Redesigning an antibody against cystatin Pr15a

Our target was cystatin Pr15a from Platymeris rhadamanthus: TPKVCAGCPVEVDPNREDIKKSLAHVMAAKNSPDELVRIIKASTQVVNGIKYKVVFEVKNPSTNQVKICKTAYVSRPWEYEGYNVLEFGCKA

We started from this antibody Fv, its heavy (H:) and light (L:) chains each numbered sequentially: VH: QVQLVQSGAEVKKPGASVKVSCKASGYTSTKDLMNWMRQAPGQGLEWMGWISLDGLFTTYADKFQGRVTFTLDTSISTAYMELSRLRSDDTAVYYCARQMVRTHTALAYWGQGTLVTVSS VL: DVVMTQSPLSLPVTLGQPASISCRSSQSLLNSKGNNRLHWYLQKPGQSPQLLIYLASNRFSGVPDRFSGSGSGTDFTLKISRVEAEDVGVYYCMQNVQESSTFGQGTKLEIK

Co-folded model of the target and the binder:
């Protein structure tokens, strides 16, 4: 039986409302030209706030290029609006 | 000016639940937090938690975990606090207050308070 | 949780004289931006609390300039340069440096 680890990353349903909304905000803040195709996996981690890690597929509507992207970002709703993006990268 | 108007006083028996509403008028921002506090007769302010006005995040004080729930009805700009399994020591005035995240970061606007009396 | 300790808990003051209220925290209230997340509220008799000072030293709109706040880290002070009759009530400090907030116990200011 796996141990529960407080403060460790936990894999979560990629369709969860906060994952969808937060990723959309991050993509908009990055001025990403790509359209989200699907969210492949997501995890959350309780830190001073909530740290998200999301793996997702995008498609450039102009070129039809598909990429797999990874991002990590932190929400602290009591401290700031939006998300502090730690990493954002894509591979064709 | 932002105004917060709370629902009226309630009398409850031990074991019941109470749901207090807090309706915002004037400006509302989905980036702010609605905080809930209570104050027992003759006592100080006690923080109960908050809900973000975009509905995505909630936090409850440890003392109230499992007994309190915060919800929103954005169509009528109203926040709710529900406290279950009431005891006589839950008798208090309950306040909502709006935390202005981008500016003051403090509880800038408060409701008028809602007296909840729990008596057998 | 961050513990907030106010002193004194009862503060009788002569009209026109200064008053000073201390608030100490069990942890630093500086956030990642260097702001002290410490706020002062006044609850006048029969009223809801009202914001006086935010981020340790900033007066909220409409608050008279006889109120001032100072301090940093774990030690904070609210001062009233000349107490007036309408200043009667209970003063609370509050921290929101982390996800959870805490109030001090309150300081009841009375005219003696």
């Amino acid at each position: 039986t796996p141990k529960v680890c407080a403060g460790c990353p936990v894999e979560v349903d990629p369709n969860r409302e906060d994952i969808k909304k937060s990723l959309a905000h991050v993509m908009a803040a990055k001025n990403s030209p790509d359209e989200l195709v699907r969210i492949i996996k997501a995890s959350t981690q309780v830190v001073n706030g909530i740290k998200y890690k999301v793996v997702f597929e995008v498609k450039n509507p102009s070129t039809n290029q598909v990429k797999i992207c990874k991002t990590a970002y932190v929400s602290r709703p009591w401290e700031y609006e939006g998300y502090n993006v730690l990493e954002f990268g894509c591979k064709a | 000016q932002v105004q917060l108007v709370q629902s009226g006083a309630e009398v409850k028996k031990p074991g019941a639940s109470v749901k207090v509403s807090c309706k915002a008028s004037g400006y509302t921002s989905t980036k702010d937090l609605m905080n809930w506090m209570r104050q027992a007769p003759g006592q100080g302010l006690e923080w109960m938690g908050w809900i973000s006005l975009d509905g995505l995040f909630t936090t409850y004080a440890d003392k109230f975990q499992g007994r309190v729930t915060f919800t929103l009805d954005t169509s009528i700009s109203t926040a709710y606090m529900e406290l279950s399994r009431l005891r006589s020591d839950d008798t208090a005035v309950y306040y909502c207050a709006r935390q202005m995240v981008r500016t003051h970061t403090a509880l800038a606007y408060w409701g008028q308070g809602t007296l909840v009396t729990v008596s057998s | 949780d961050v513990v907030m300790t106010q002193s004194p808990l009862s503060l009788p003051v002569t009209l026109g004289q200064p008053a000073s209220i201390s608030c100490r925290s069990s942890q630093s209230l500086l956030n990642s931006k260097g702001n002290n997340r410490l706020h002062w509220y006044l609850q006048k008799p029969g009223q809801s609390p009202q914001l006086l000072i935010y981020l340790a030293s900033n007066r909220f709109s409409g608050v008279p300039d006889r109120f001032s706040g100072s301090g940093s880290g774990t030690d904070f002070t609210l001062k009233i340069s000349r107490v007036e009759a309408e200043d009667v009530g209970v003063y609370y400090c509050m921290q929101n440096v982390q996800e959870s907030s805490t109030f001090g116990q309150g300081t009841k200011l009375e005219i003696k």

Every structure and binding outcome here was predicted by computation rather than measured.

The first design carried L:E99M and L:S100L, and its predicted binding was equivalent to that of the parent, meaning the best design so far. L:Glu99 had rested against target Trp78; methionine kept that contact and also reached target Gly49. Neither residue at L:100 engaged the target steadily. New polar contacts appeared elsewhere without a net benefit, so the starting design remained the parent.

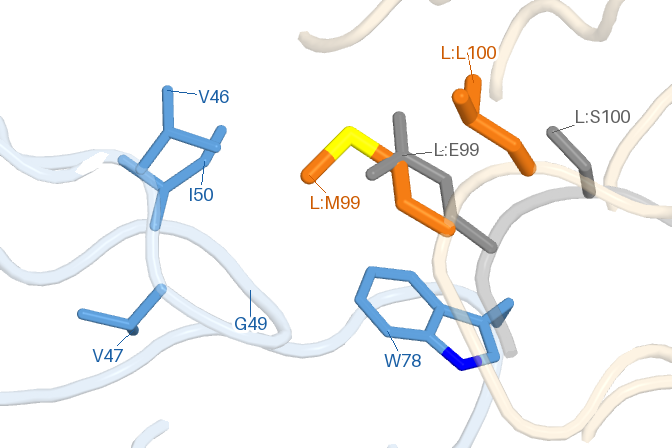
L:E99M and L:S100L are shown with target Gly49, Ile50 and Trp78, with old side chains gray, new ones orange and target residues blue. Only one of the repeated predictions is pictured each time, with dashes for its possible hydrogen bonds; the text goes by what most predictions agree on, which may be fewer bonds.

After H:F57I, H:Q99Y and L:V97G, modelled binding was reduced. H:Phe57 had covered target Ile50, Ser75 and Pro77, whereas isoleucine reached only the proline. H:Tyr99 gained packing and a backbone hydrogen bond with target Trp78, but L:Gly97 lost the bond that valine's backbone had made to that residue. L:Ser32 also let go of target Glu79. The losses apparently outweighed the gains, and the parent stayed.

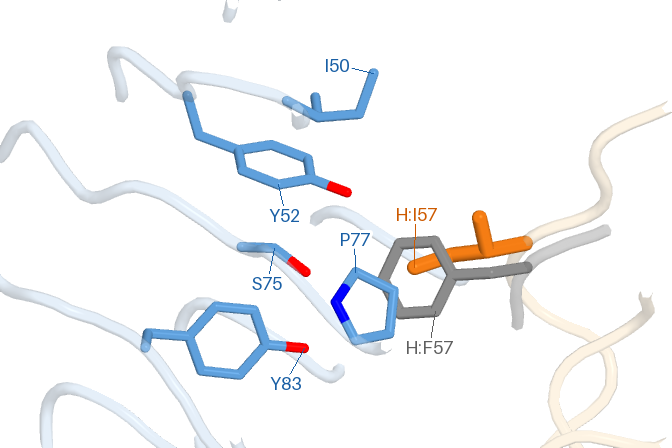
H:F57I is shown with target Ile50, Ser75 and Pro77.

For the design with H:L56D, H:F57L and H:V101R, predicted affinity declined sharply, and it was dropped. In the parent, H:Leu56 lay against Asp18 and Lys21 on the target's helix, and H:Val101 against target Tyr80. The variant could not be placed reliably, so we can only infer that charges suited these packing positions poorly, perhaps especially an aspartate beside target Asp18.

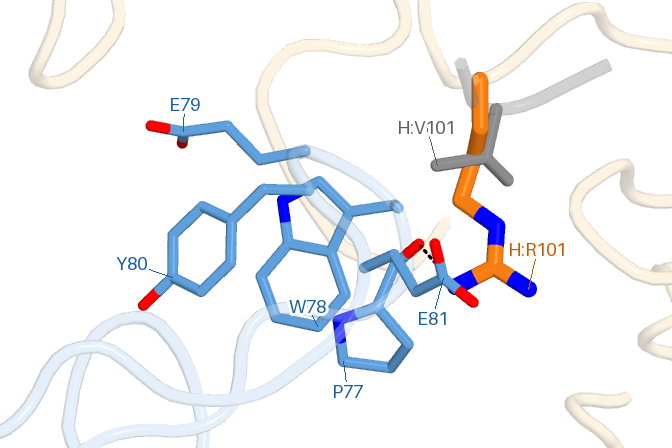
H:V101R is shown with the target loop from Pro77 to Glu81.

In the model, H:L56D with H:F57Y and L:N31H appeared to leave the antibody far worse at binding, and the parent was kept. L:Asn31 had only grazed target Glu79, while both heavy-chain positions had provided packing. The new arrangement was too uncertain to interpret. Aspartate at H:56 was the common suspect in these two designs, although it was never tested alone.

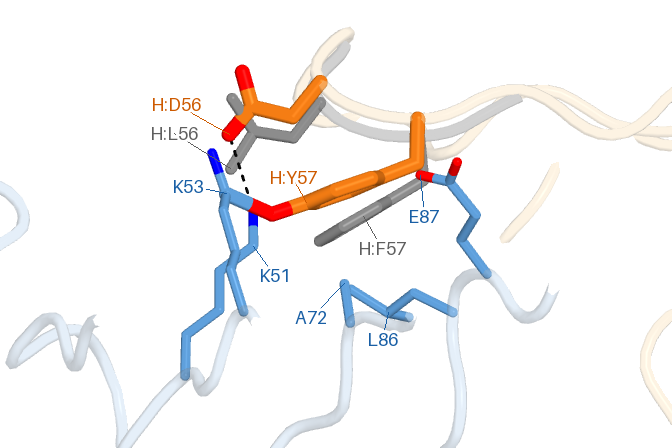
H:F57Y and H:L56D are shown with target Lys51, Lys53 and Glu87, with the parent overlaid on the new pose.

With L:N31S, L:Q98G and L:E99Q, computed association was disfavored relative to the parent, which was retained. L:Gln99 still leaned on target Trp78 and L:Gly98 still brushed it, but L:Ser31 had no stable partner. The neighboring L:Val97 lost its backbone hydrogen bond to target Trp78. Glycine may have loosened that antibody loop, at a cost that new contacts between L:Lys33 and target Glu79 did not repay.

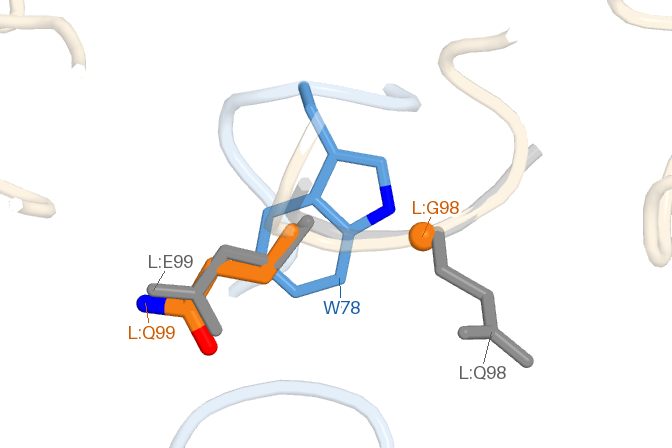
L:E99Q and L:Q98G are shown with target Trp78.

The design with H:M34I, H:T58I and H:V101T was predicted to bind more loosely and was set aside. Of the original residues, only H:Val101 had a steady partner, target Tyr80. Threonine has nearly valine's shape but replaces a methyl with a hydroxyl, which might suit an aromatic neighbor less well. Without a dependable pose, that remained a guess.

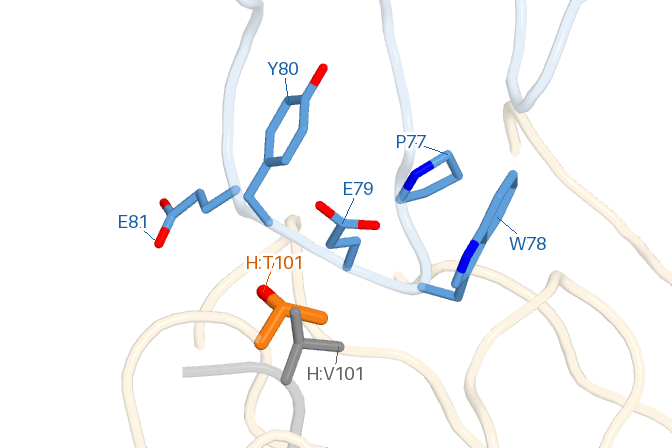
H:V101T is shown with target Pro77, Trp78 and Tyr80.

Against the parent, H:F57M with L:E99M gave better predicted binding. H:Met57 kept phenylalanine's contacts with target Ile50 and Pro77 while giving up Ser75, and L:Met99 again added target Gly49 to its contact with Trp78. Flexible, nonpolar methionines may have settled more comfortably against these loops. The earlier neutral result with L:E99M pointed toward H:F57M, but that design had also contained L:S100L, so the comparison was imperfect. Both methionines were carried forward in a new parent.

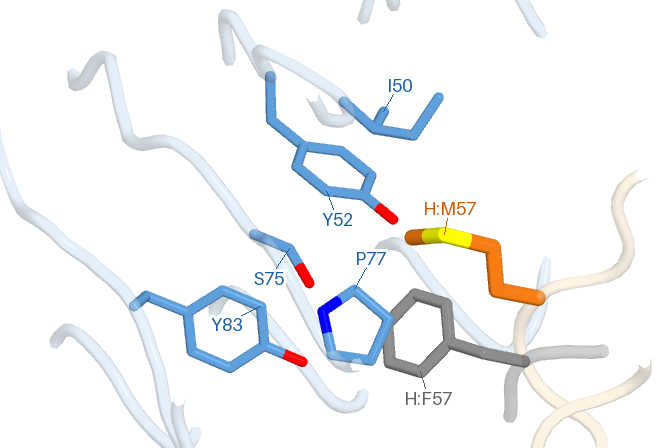
H:F57M is shown with target Ile50, Ser75 and Pro77.

After H:K31N and H:H104Y, modelled binding was essentially unchanged. H:Asn31 sat against target Glu81 as the lysine had, and added a hydrogen bond, while H:104 had no lasting contact either way. A surface hydrogen bond competes with water, which may explain why this one brought so little. The parent stayed as it was.

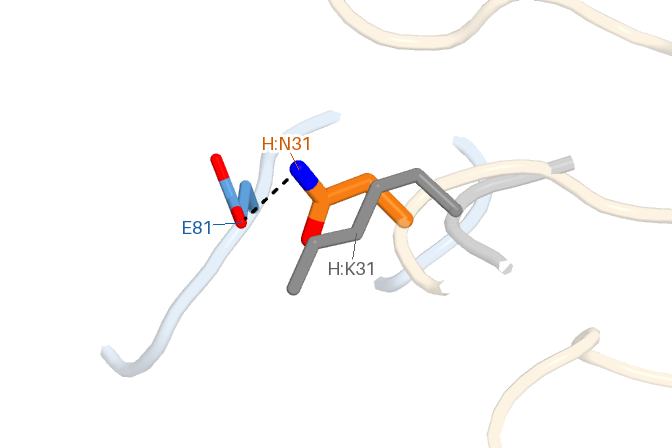
H:K31N is shown with target Glu81.

For the design with L:R37V, L:N96V and L:Q98Y, predicted affinity declined. L:Arg37 had donated a hydrogen bond to the backbone of target Trp78, something a valine side chain cannot do. L:Val96 only skimmed that tryptophan, as asparagine had, while L:Tyr98 turned a glancing contact with target Asn48 into real packing. Added packing seemingly could not replace the arginine's bond, and these substitutions were discarded.

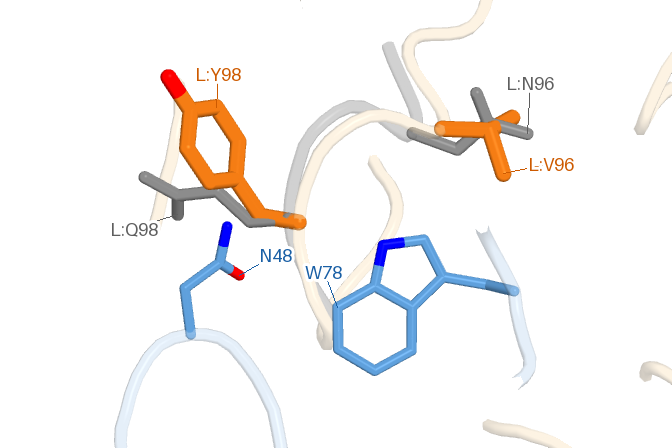
L:Q98Y and L:N96V are shown with target Asn48 and Trp78.

In the model, H:K31N, H:V101T and L:M99P left the antibody much worse at binding, so the parent stood. There, L:Met99 had lain against target Gly49 and Trp78, and H:Val101 had lightly touched target Pro77 and Trp78. No trustworthy pose emerged for the variant. Proline could have removed packing and distorted the light-chain loop, though H:V101T had now appeared in two setbacks.

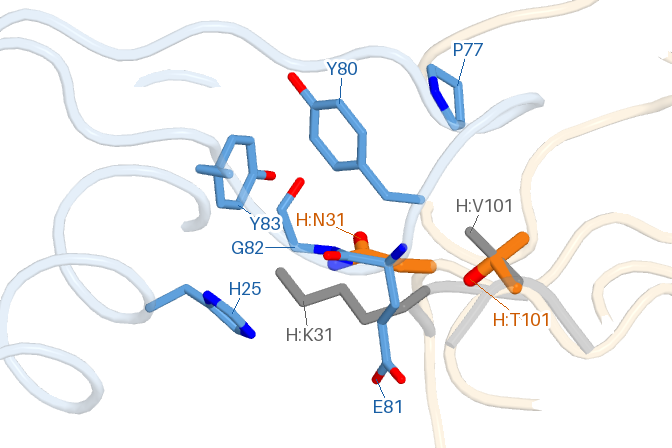
H:V101T and H:K31N are shown with target Pro77, Tyr80 and Glu81, with the parent overlaid on the new pose.

With L:R37I, L:Q98Y and L:M99W, computed association was strongly disfavored, and the design was not kept. All three original residues had touched target Trp78, L:Gln98 only faintly. The new contacts were uncertain, but isoleucine could not supply the arginine's hydrogen bond, and two bulky aromatics side by side may have crowded the site.

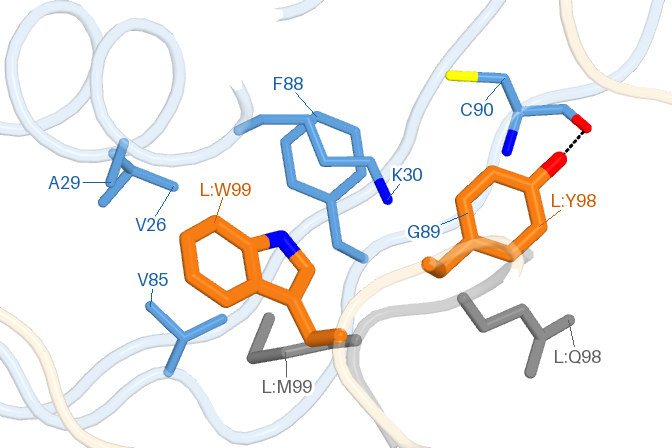
L:M99W and L:Q98Y are shown with target Val26, Ala29 and Phe88, with the parent overlaid on the new pose.

The design with H:L33M, H:L56R and L:K33M was expected to bind far more loosely and was also dropped. In the parent, H:Leu33 met target Pro77 and Trp78, H:Leu56 met the helix, and L:Lys33 met target Tyr80. The variant's placement was too doubtful to reveal which change mattered. Still, charges of both signs at H:56 had now accompanied large losses.

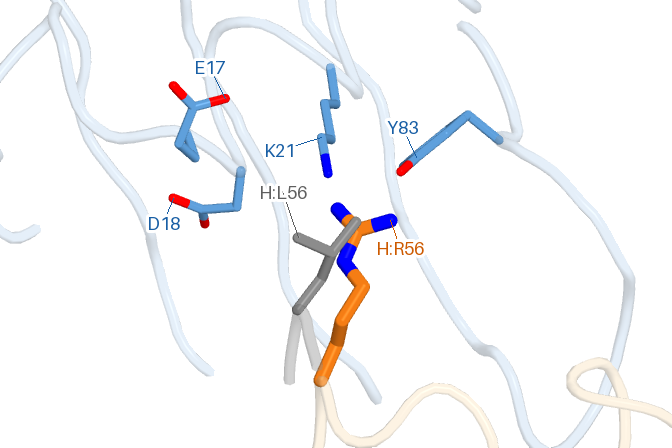
H:L56R is shown with target Glu17, Asp18 and Lys21.

Compared with the parent, H:K31N, H:S52K and H:M100T gave better predicted binding. H:Ser52 had lacked a steady partner, whereas the longer lysine reached target Pro77, plausibly packing through its hydrocarbon stem. H:Asn31 maintained the contact with target Glu81, and H:100 still had no consistent contact. Nearby, H:Gln99 gained a hydrogen bond to the backbone of target Trp78, although H:Arg102 lost its salt bridge to target Glu81. A closer fit around the proline and tryptophan may explain the gain, and all three substitutions passed into the new parent.

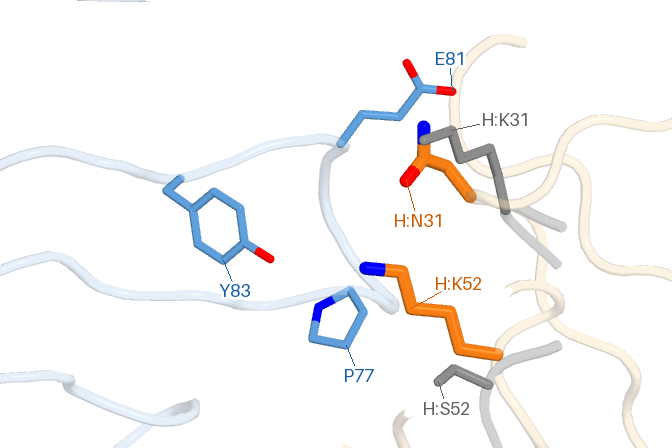
H:K31N and H:S52K are shown with target Pro77, Glu81 and Tyr83.

After H:M34I, H:T58I and L:F60A, modelled binding was about the same, and the parent was retained. None of these positions engaged the target steadily before or after, and shifts in contacts elsewhere brought no net benefit. Tolerance of the two isoleucines here suggested that H:V101T had caused the earlier loss in their company, albeit on a different parent.

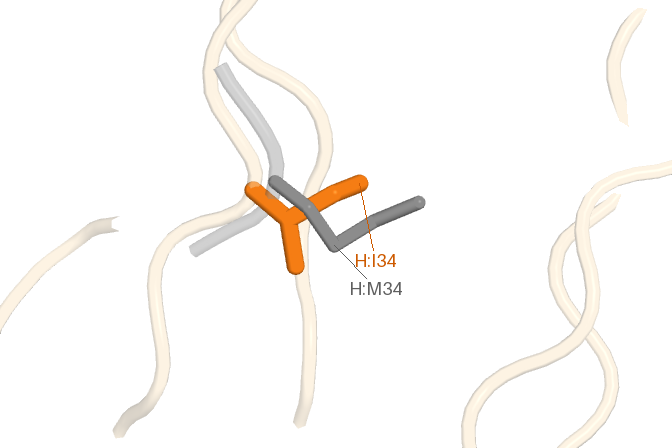
H:M34I is shown, with no target residue near enough to draw.

For the design with H:L56E, H:R102K and L:F60A, predicted affinity declined. H:Leu56 had spanned target Glu17, Asp18 and Lys21; glutamate formed a salt bridge with the lysine but lost both acidic neighbors. H:Lys102 kept the arginine's packing on target Glu81, and L:60 remained uninvolved. One salt bridge was probably poor compensation for broad packing on a partly acidic helix, and the parent stayed.

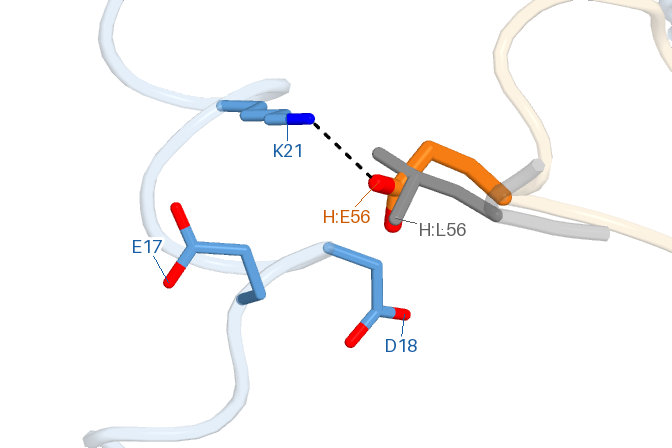
H:L56E is shown with target Glu17, Asp18 and Lys21.

In the model, H:H104Y, L:N58K and L:S100L appeared to leave the antibody slightly better at binding. None of the old or new residues held a steady target contact, so direct contacts did not explain the result. H:Arg102 regained its salt bridge to target Glu81, possibly through a small loop adjustment. All three substitutions were kept.

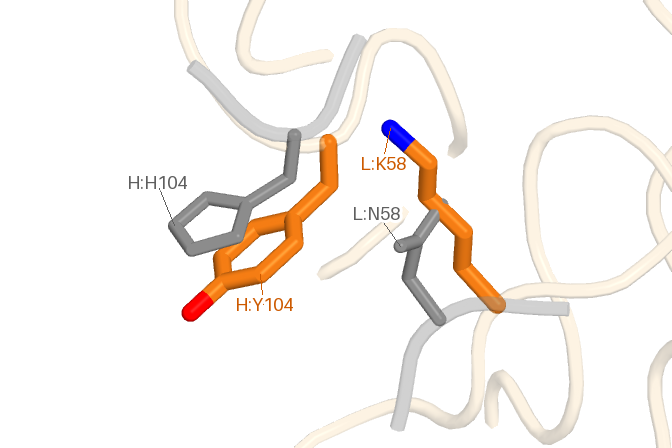
H:H104Y and L:N58K are shown, with no target residue near enough to draw.

That design was the best overall, combining H:K31N, H:S52K, H:F57M, H:M100T and H:H104Y with L:N58K, L:E99M and L:S100L. It was predicted to bind far better than the start, with moderate confidence in its interface.

Its sequence was: VH: QVQLVQSGAEVKKPGASVKVSCKASGYTSTNDLMNWMRQAPGQGLEWMGWIKLDGLMTTYADKFQGRVTFTLDTSISTAYMELSRLRSDDTAVYYCARQTVRTYTALAYWGQGTLVTVSS VL: DVVMTQSPLSLPVTLGQPASISCRSSQSLLNSKGNNRLHWYLQKPGQSPQLLIYLASKRFSGVPDRFSGSGSGTDFTLKISRVEAEDVGVYYCMQNVQMLSTFGQGTKLEIK

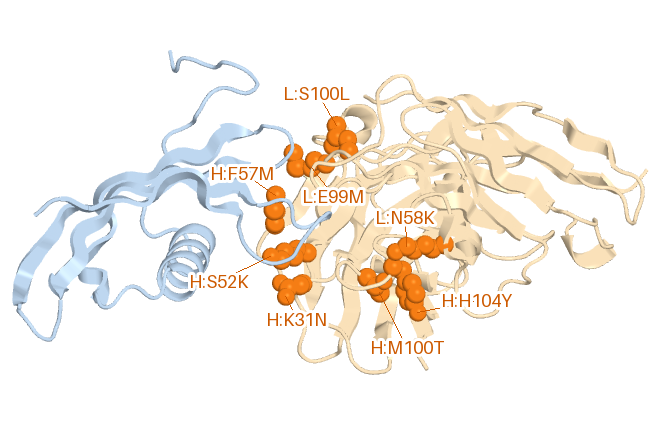
The whole final complex is shown with the target pale blue, the antibody pale orange and side chains that differ from the start as orange spheres.

So what did this target want? The predictions favored a binder that enclosed its loop from Pro77 to Glu81. H:Leu33 and H:Trp50 supplied nonpolar surfaces for target Pro77 and Trp78, joined by long, flexible side chains: H:Lys52 and H:Met57 at the proline, and L:Met99 at the tryptophan. Hydrogen bonds to that tryptophan came from H:Gln99, L:Arg37 and the backbones of L:Val97 and L:Gln98. Around this core, small polar L:Asn31 and L:Ser32 met target Glu79, positive H:Arg102 met target Glu81, and nonpolar H:Val101 and H:Leu56 covered target Tyr80 and the helix, respectively.

The predictions disfavored designs with a charge at H:56, a polar or charged residue at H:101, a branched nonpolar residue replacing L:Arg37, glycine at L:97 or L:98, or proline or tryptophan at L:99. Because substitutions came in groups, these preferences were inferences. Broadly, the predictions favored preserving the helix packing and the hydrogen bonds to target Trp78, then adding adaptable packing around them.